# Redesigning a minibinder against HypC

The target was the bacterial hydrogenase assembly chaperone HypC.

Target sequence: MCLAIPSKIIEIQGTLAKVSVDGVIRETSLALIDDAQIGDYVIVHAGFAISKLDEFAARQTLEDMRQILAADDARHLSSHTDA

Starting minibinder: GNGGNGGLYSSEEFFELVDALFIIVDDFEEEVEDERSRRDFRDLKREVRELRRELERNEDKEDLLAYFEKEIKKLAKKLASAIYDVMKRKLLHQ

Predicted complex (target, then binder):
């Protein structure tokens, strides 16, 4: 499943940036958006930042994704329980 | 400059961006489950193709570079909005 994951810009050089999600650093292109700065959150897909998010919206989206992943882990634990 | 563009855009760079938009739209068109969302991405894909044709016709016109940059970024914003709507629906749909 391909999702647009909010990522934090940690480094910019021209139209190229390094972004971070949960400590994982990836390169992305900023050529599709305006006024990106270090510390901004962006939606990234296929190596391109598509849009900026304000910090509040980005944190909400990341928190929602973390809850989805935690629910998936709980499902695995549940499936091992026979009682 | 304060445009974040470096001052030198070439038509080759715009073709790369338009082709990136197409790839992203095409990916989401294939992945979404509901027909309304799929139609929205299909419509965006058509808009991207139309912009690509316009770029092809005007490849050598330097006075249109700002116009194409603006149009590409406008489509990118539409795409981001459509993606966000799909993400919201998946999180709200049990």
């Amino acid at each position: 499943m391909c999702l647009a994951i909010p990522s934090k810009i940690i480094e910019i050089q021209g139209t190229l940036a390094k972004v971070s999600v949960d400590g994982v650093i990836r390169e992305t292109s900023l050529a599709l958006i305006d006024d990106a700065q270090i510390g901004d959150y962006v939606i990234v897909h296929a190596g391109f930042a598509i849009s900026k998010l304000d910090e509040f919206a980005a944190r909400q989206t990341l928190e929602d994704m973390r809850q989805i992943l935690a629910a998936d882990d709980a499902r695995h634990l549940s499936s091992h329980t026979d009682a | 400059g304060n445009g974040g563009n470096g001052g030198l855009y070439s038509s080759e760079e715009f073709f790369e961006l338009v082709d990136a938009l197409f790839i992203i739209v095409d990916d989401f068109e294939e992945e979404v489950e509901d027909e309304r969302s799929r139609r929205d991405f299909r419509d965006l894909k058509r808009e991207v193709r139309e912009l690509r044709r316009e770029l092809e016709r005007n490849e050598d016109k330097e006075d249109l570079l700002a116009y194409f940059e603006k149009e590409i970024k406008k489509l990118a914003k539409k795409l981001a909005s459509a993606i966000y709507d799909v993400m919201k629906r998946k999180l709200l749909h049990q």

Every structure and effect described here is a prediction, and none rests on a binding measurement.

## E31M and K73W

We began with two changes to the binder. E31 only grazed the target's M1, while K73 lay against target residues L32, I33 and D34 and formed a salt bridge with D34.

The modelled interaction got weaker, so the starting design remained the parent. The mutant could not be placed reliably on the target. Tryptophan cannot replace lysine's positive charge beside D34, which may have mattered, though E31M could have contributed too.

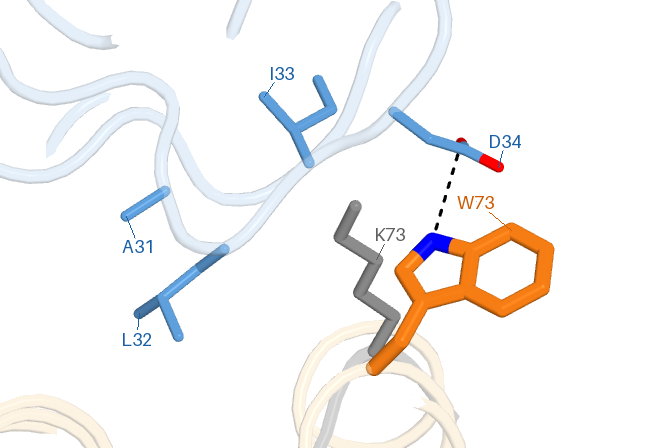
K73W near target residues A31, L32, I33 and D34, with the old side chain gray, the new one orange and the target's residues blue. These views use one predicted model apiece and draw its polar contacts as dashes; the discussion ignores those that don't recur across predictions.

## I72W and M87W

Next came two tryptophans in the binder's third helix, where I72 had brushed the target's L32 and M87 had rested on its A4.

This mutant was predicted to bind much more weakly and was dropped. No dependable binding arrangement emerged. Perhaps one or both of the large, rigid rings found too little room.

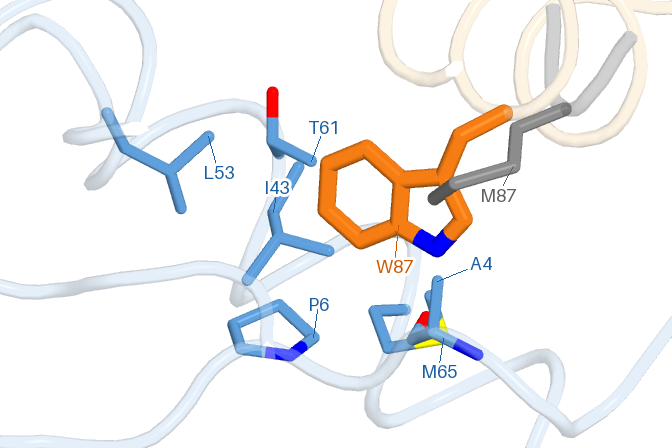
M87W with target residues A4, P6, I43, L53, T61 and M65.

## G3L and M87L

The binder's G3 sat in a loop with no lasting target contact, and M87, again, lay on the target's A4. Both became leucine.

Predicted binding was about the same, and the parent stayed. L3 of the binder made no lasting contact either, and L87 just reached the target's I43. The binder shifted, bringing its E31, A76 and A80 against the target's L3, L32 and S51, respectively, and parting its E69 from the like-charged target D34. Gains and losses may have cancelled.

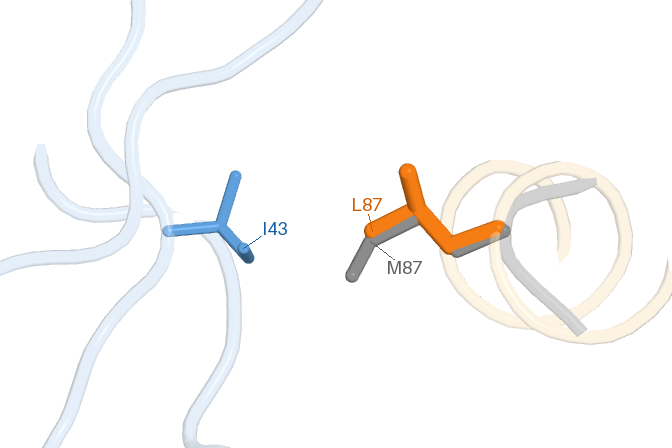
M87L near the target's I43, with the old binder superimposed on the new pose.

## K90W and L91I

Toward the end of the third helix, K90 hardly reached the target's M1, while L91 sat against its D64 and I68.

Together, these changes were computed to be favorable, and the mutant became the parent. W90 now lay on the target's I68, as did the binder's Q94, while I91 kept the contact with D64. Covering a hydrophobic helix residue with a broad ring is a plausible explanation, although the two changes were not tested separately.

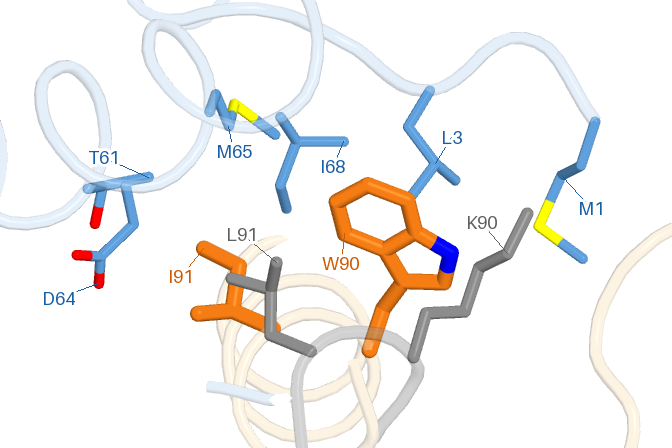
L91I and K90W with target residues M1, L3, T61, D64, M65 and I68.

## L17V and Q94D

In the binder's first helix, L17 touched the target's A31, L32 and F48. At the chain's end, Q94 leaned on the target's I68.

The mutant was predicted to bind more weakly, and neither change was kept. V17 retained only L32, and D94 scarcely met I68. Both side chains were shorter, so lost reach seems a likely cause, and aspartate's charge is also a poor match for isoleucine.

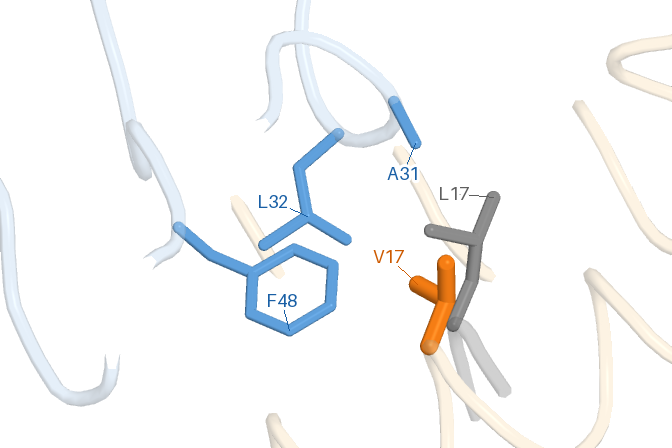
L17V beside the target's A31, L32 and F48.

## A20R and A80I

Here two binder alanines grew. A20 had been nestled against the target's F48, and A80 against I50 and S51 in a target strand.

The modelled interaction became much weaker, leaving the parent in place. The mutant had no trustworthy placement. When a residue as small as alanine already touches the target, there is probably little space to fill, and either replacement could have forced the surfaces apart.

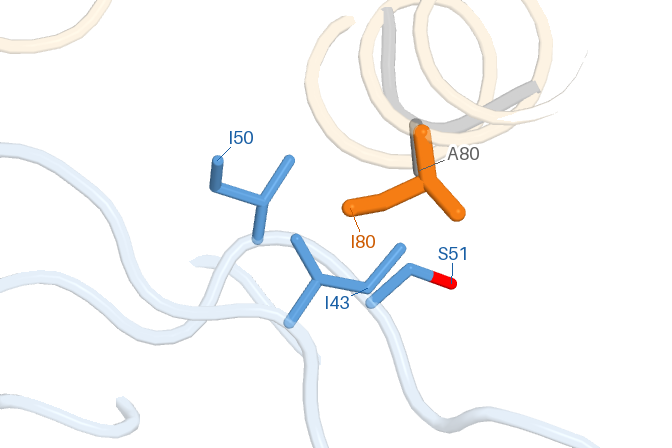
A80I with target residues I43, I50 and S51, the mutant superimposed on the parent's pose.

## L17H and F28H

Histidine then replaced two residues of the first helix: L17, on the target's A31, L32 and F48, and F28, on its H45.

The pair was computed to be roughly neutral and was not adopted. H17 held A31 and L32 but not F48, and H28 stayed on H45. Elsewhere, the binder's M87 met the target's T61, and its E69 left the vicinity of target D34. Histidine apparently had enough reach and flat surface to stand in at both sites.

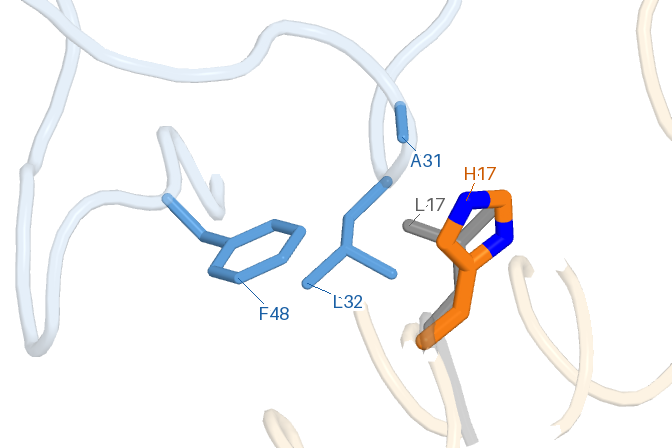
L17H with the target's A31, L32 and F48.

## W90Y and I91L

We returned to the third helix, where W90 covered the target's I68 and I91 touched its D64.

Predicted binding weakened, so W90 and I91 stayed. Y90 found no lasting contact, and the binder's Q94 also lost I68, although L91 reached the target's M65 and I68. This fitted the idea that tryptophan's larger ring was useful, without excluding a role for isoleucine at 91.

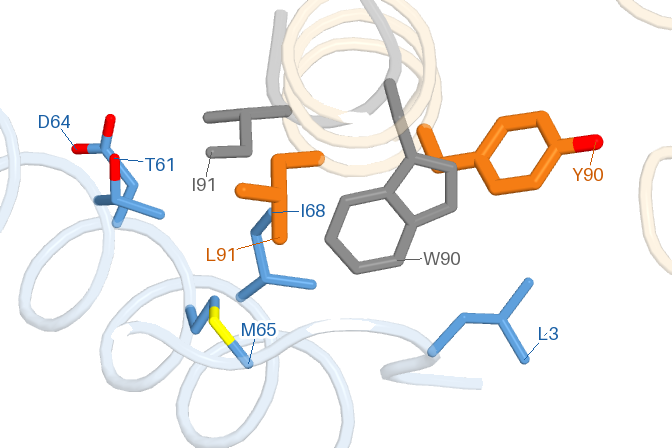
I91L and W90Y among target residues L3, T61, D64, M65 and I68.

## E31A and A80G

In the parent, E31 lay against the target's M1, and A80 against its I50 and S51. Both were trimmed.

This mutant was predicted to bind much more tightly and became the new parent. The binder's A31 settled on the target's L3, G80 only skimmed I43, I50 and S51, and the binder's I83 gained the target's I43. Glycine usually costs helix stability, but here it may have let the helix approach the strands, while alanine suited a leucine neighbor better than glutamate would. Larger residues at both positions had appeared in mutants with weaker predicted binding, yet neither change could be credited alone.

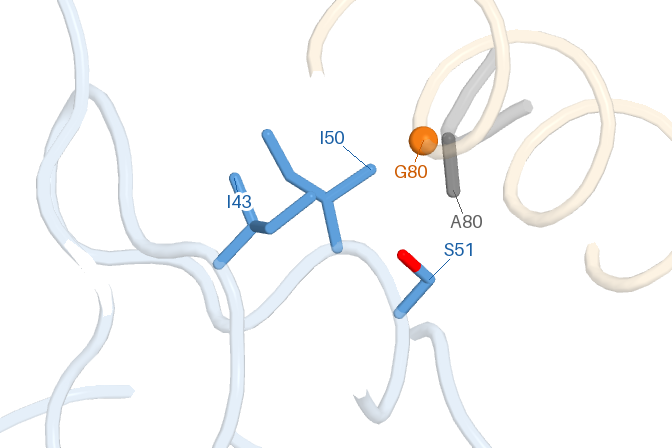
A80G facing the target's I43, I50 and S51.

## F28L and I83Q

By now the binder's F28 touched the target's L3 and H45, and I83 rested on its I43.

These changes were computed to be unfavorable and were discarded. L28 lost H45 and only brushed L3, while Q83 lay on the target's A4. The binder's Y84 picked up I43, but its L79, M87 and I91 lost the target's I50, P6 and T61, respectively. Position 28 may prefer a ring, given the earlier histidine, and polar glutamine probably suited the hydrophobic strand surface less well.

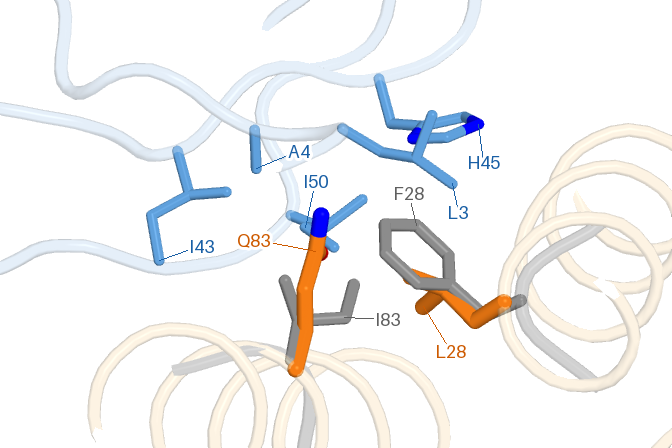
I83Q and F28L with target residues L3, A4, I43, H45 and I50.

## I24Y and M87Q

The binder's I24 sat against the target's H45 and I50, and M87 against its A4 and P6.

A large drop in predicted binding followed, and the parent was retained. Yet Y24 touched the target's H45, A46, F48 and I50 and hydrogen-bonded to the A46 backbone, while Q87 touched L3 and bonded to the A4 backbone. The binder's Y9 and L17 also gained contacts, whereas its A31 lost the target's L3, and I91 lost T61 and M65. The contacts did not clearly explain so large a drop, though burying polar groups can cost more than their hydrogen bonds repay.

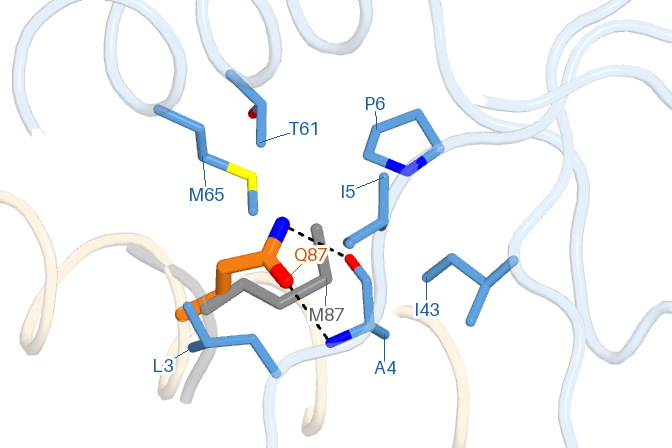
M87Q with target residues L3, A4, I5, P6, I43, T61 and M65.

## Y9V and Q94F

Both changes fell in binder loops. Y9 had no lasting contact with the target, and Q94 touched the target's I68.

The modelled interaction got weaker, and both were set aside. V9 remained without a steady partner and F94 still lay on I68, so the contacts offered no explanation.

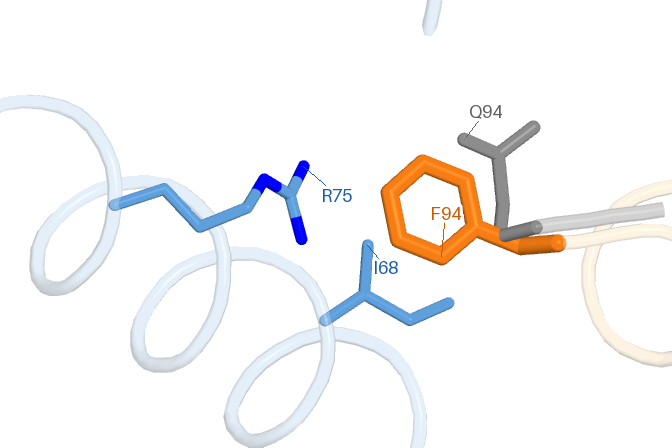
Q94F near the target's I68 and R75.

## A76L and L79I

Midway along the third helix, A76 touched the target's L32, and L79 its I50.

The pair was computed to be strongly unfavorable and went no further. L76 reached both L32 and I50, but I79 lost hold of the target. The binder's K73 and I83 came away from the target's L32 and I43, and moving E69 from the like-charged target D34 did not compensate. Leucine at 76 may have acted as a wedge, or isoleucine's branching may have misfitted at 79.

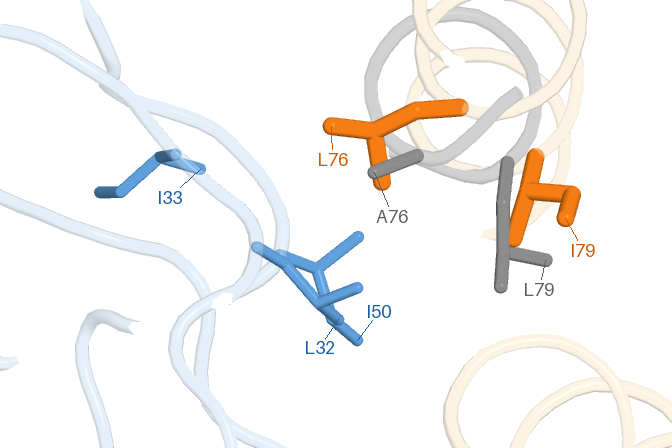
A76L and L79I with target residues L32, I33 and I50.

## L21R and I24L

Back in the first helix, L21 rested on the target's L32, and I24 on its H45 and I50.

Much weaker binding was predicted, so the parent stood. No convincing complex was obtained. Arginine brought a charge to a hydrophobic contact, a likely penalty, but even the modest change of shape at 24 could have contributed.

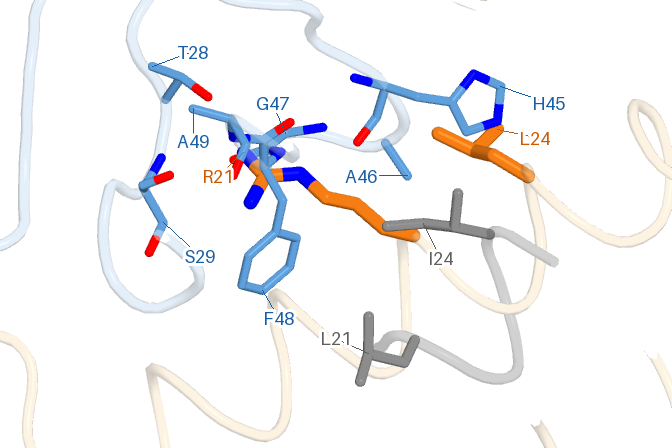
I24L and L21R with target residues T28, S29, H45, A46, G47, F48 and A49, the mutant superimposed on the parent's pose.

## A76S and A82V

The binder's A76 lay on the target's L32, whereas A82 had no lasting target contact.

With these changes the modelled interaction got stronger, and the mutant took over as parent. S76 kept L32 and added a hydrogen bond to the backbone of the target's I50. V82 made no steady contact, and the binder's I91 lost the target's T61 and M65. Serine probably helped by bonding to the strand while staying small, though an indirect effect of V82 remained possible.

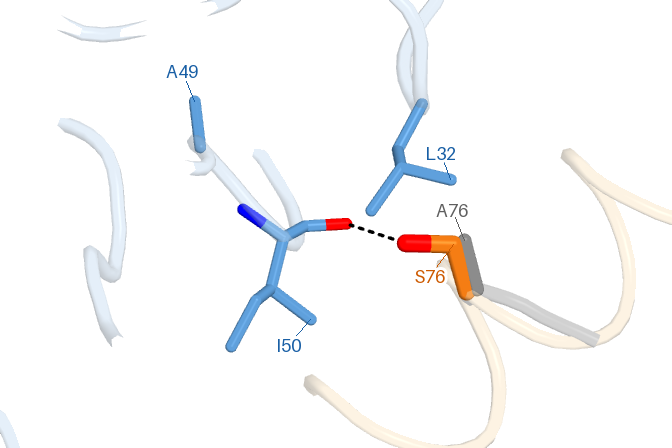
A76S beside the target's L32, A49 and I50.

## G7A and E50A

Neither the binder's G7, in a loop, nor its E50, in the second helix, had a steady partner on the target.

Predicted binding was essentially unchanged, and the parent was kept. A7 just grazed the target's T15 and the binder's A50 made no lasting contact, as might be expected away from the main interface.

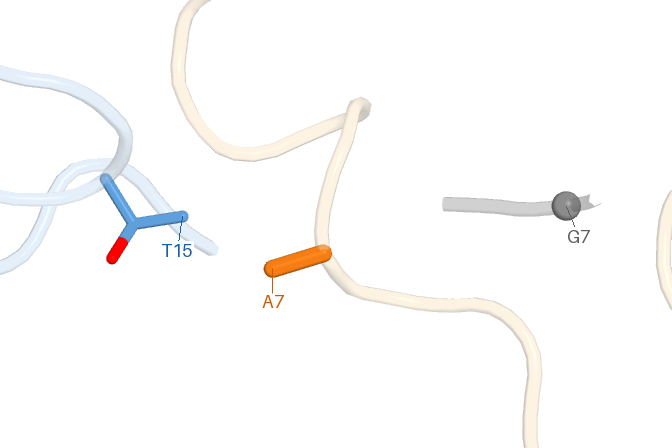
G7A near the target's T15, with the old binder superimposed on the new pose.

## The final design and what HypC asks of a binder

The best design carried E31A, A76S, A80G, A82V, K90W and L91I. It was predicted to bind much more tightly than the starting design, with a confidently modelled interface.

Final sequence: GNGGNGGLYSSEEFFELVDALFIIVDDFEEAVEDERSRRDFRDLKREVRELRRELERNEDKEDLLAYFEKEIKKLSKKLGSVIYDVMKRWILHQ

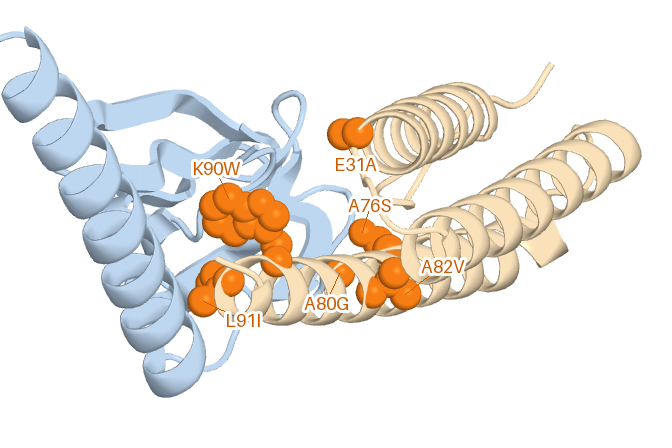
The whole final complex, with the target pale blue, the binder pale orange and side chains that differ from the start as orange spheres.

The predictions favored a mostly hydrophobic face built from two helices. In the binder's first helix, L17 and L21 covered the target's L32, A20 met F48, and I24 met H45 and I50. The binder's D27 hydrogen-bonded to the target's H45, a ring at 28 lay against it, and a small residue at 31 fitted the target's L3.

In the third helix, the favored design kept K73 paired with the target's D34 and had very small residues facing the strands: serine at 76, bonded to the target's I50 backbone, and glycine at 80. Hydrophobic L79 and I83 covered the target's I50 and I43, Y84 met L53 and A57, and M87 met A4 and M65. Finally, the binder's W90, I91 and Q94 gathered around the target's I68.

Since changes always came in pairs, the warnings are tentative. The predictions disfavored mutants with bulk at binder positions 20, 76 or 80, a charge at 21, glutamine at 83 or 87, or replacements for K73, I24 or W90. Overall, they favored small side chains where the helices came closest to HypC, with larger hydrophobic ones alongside.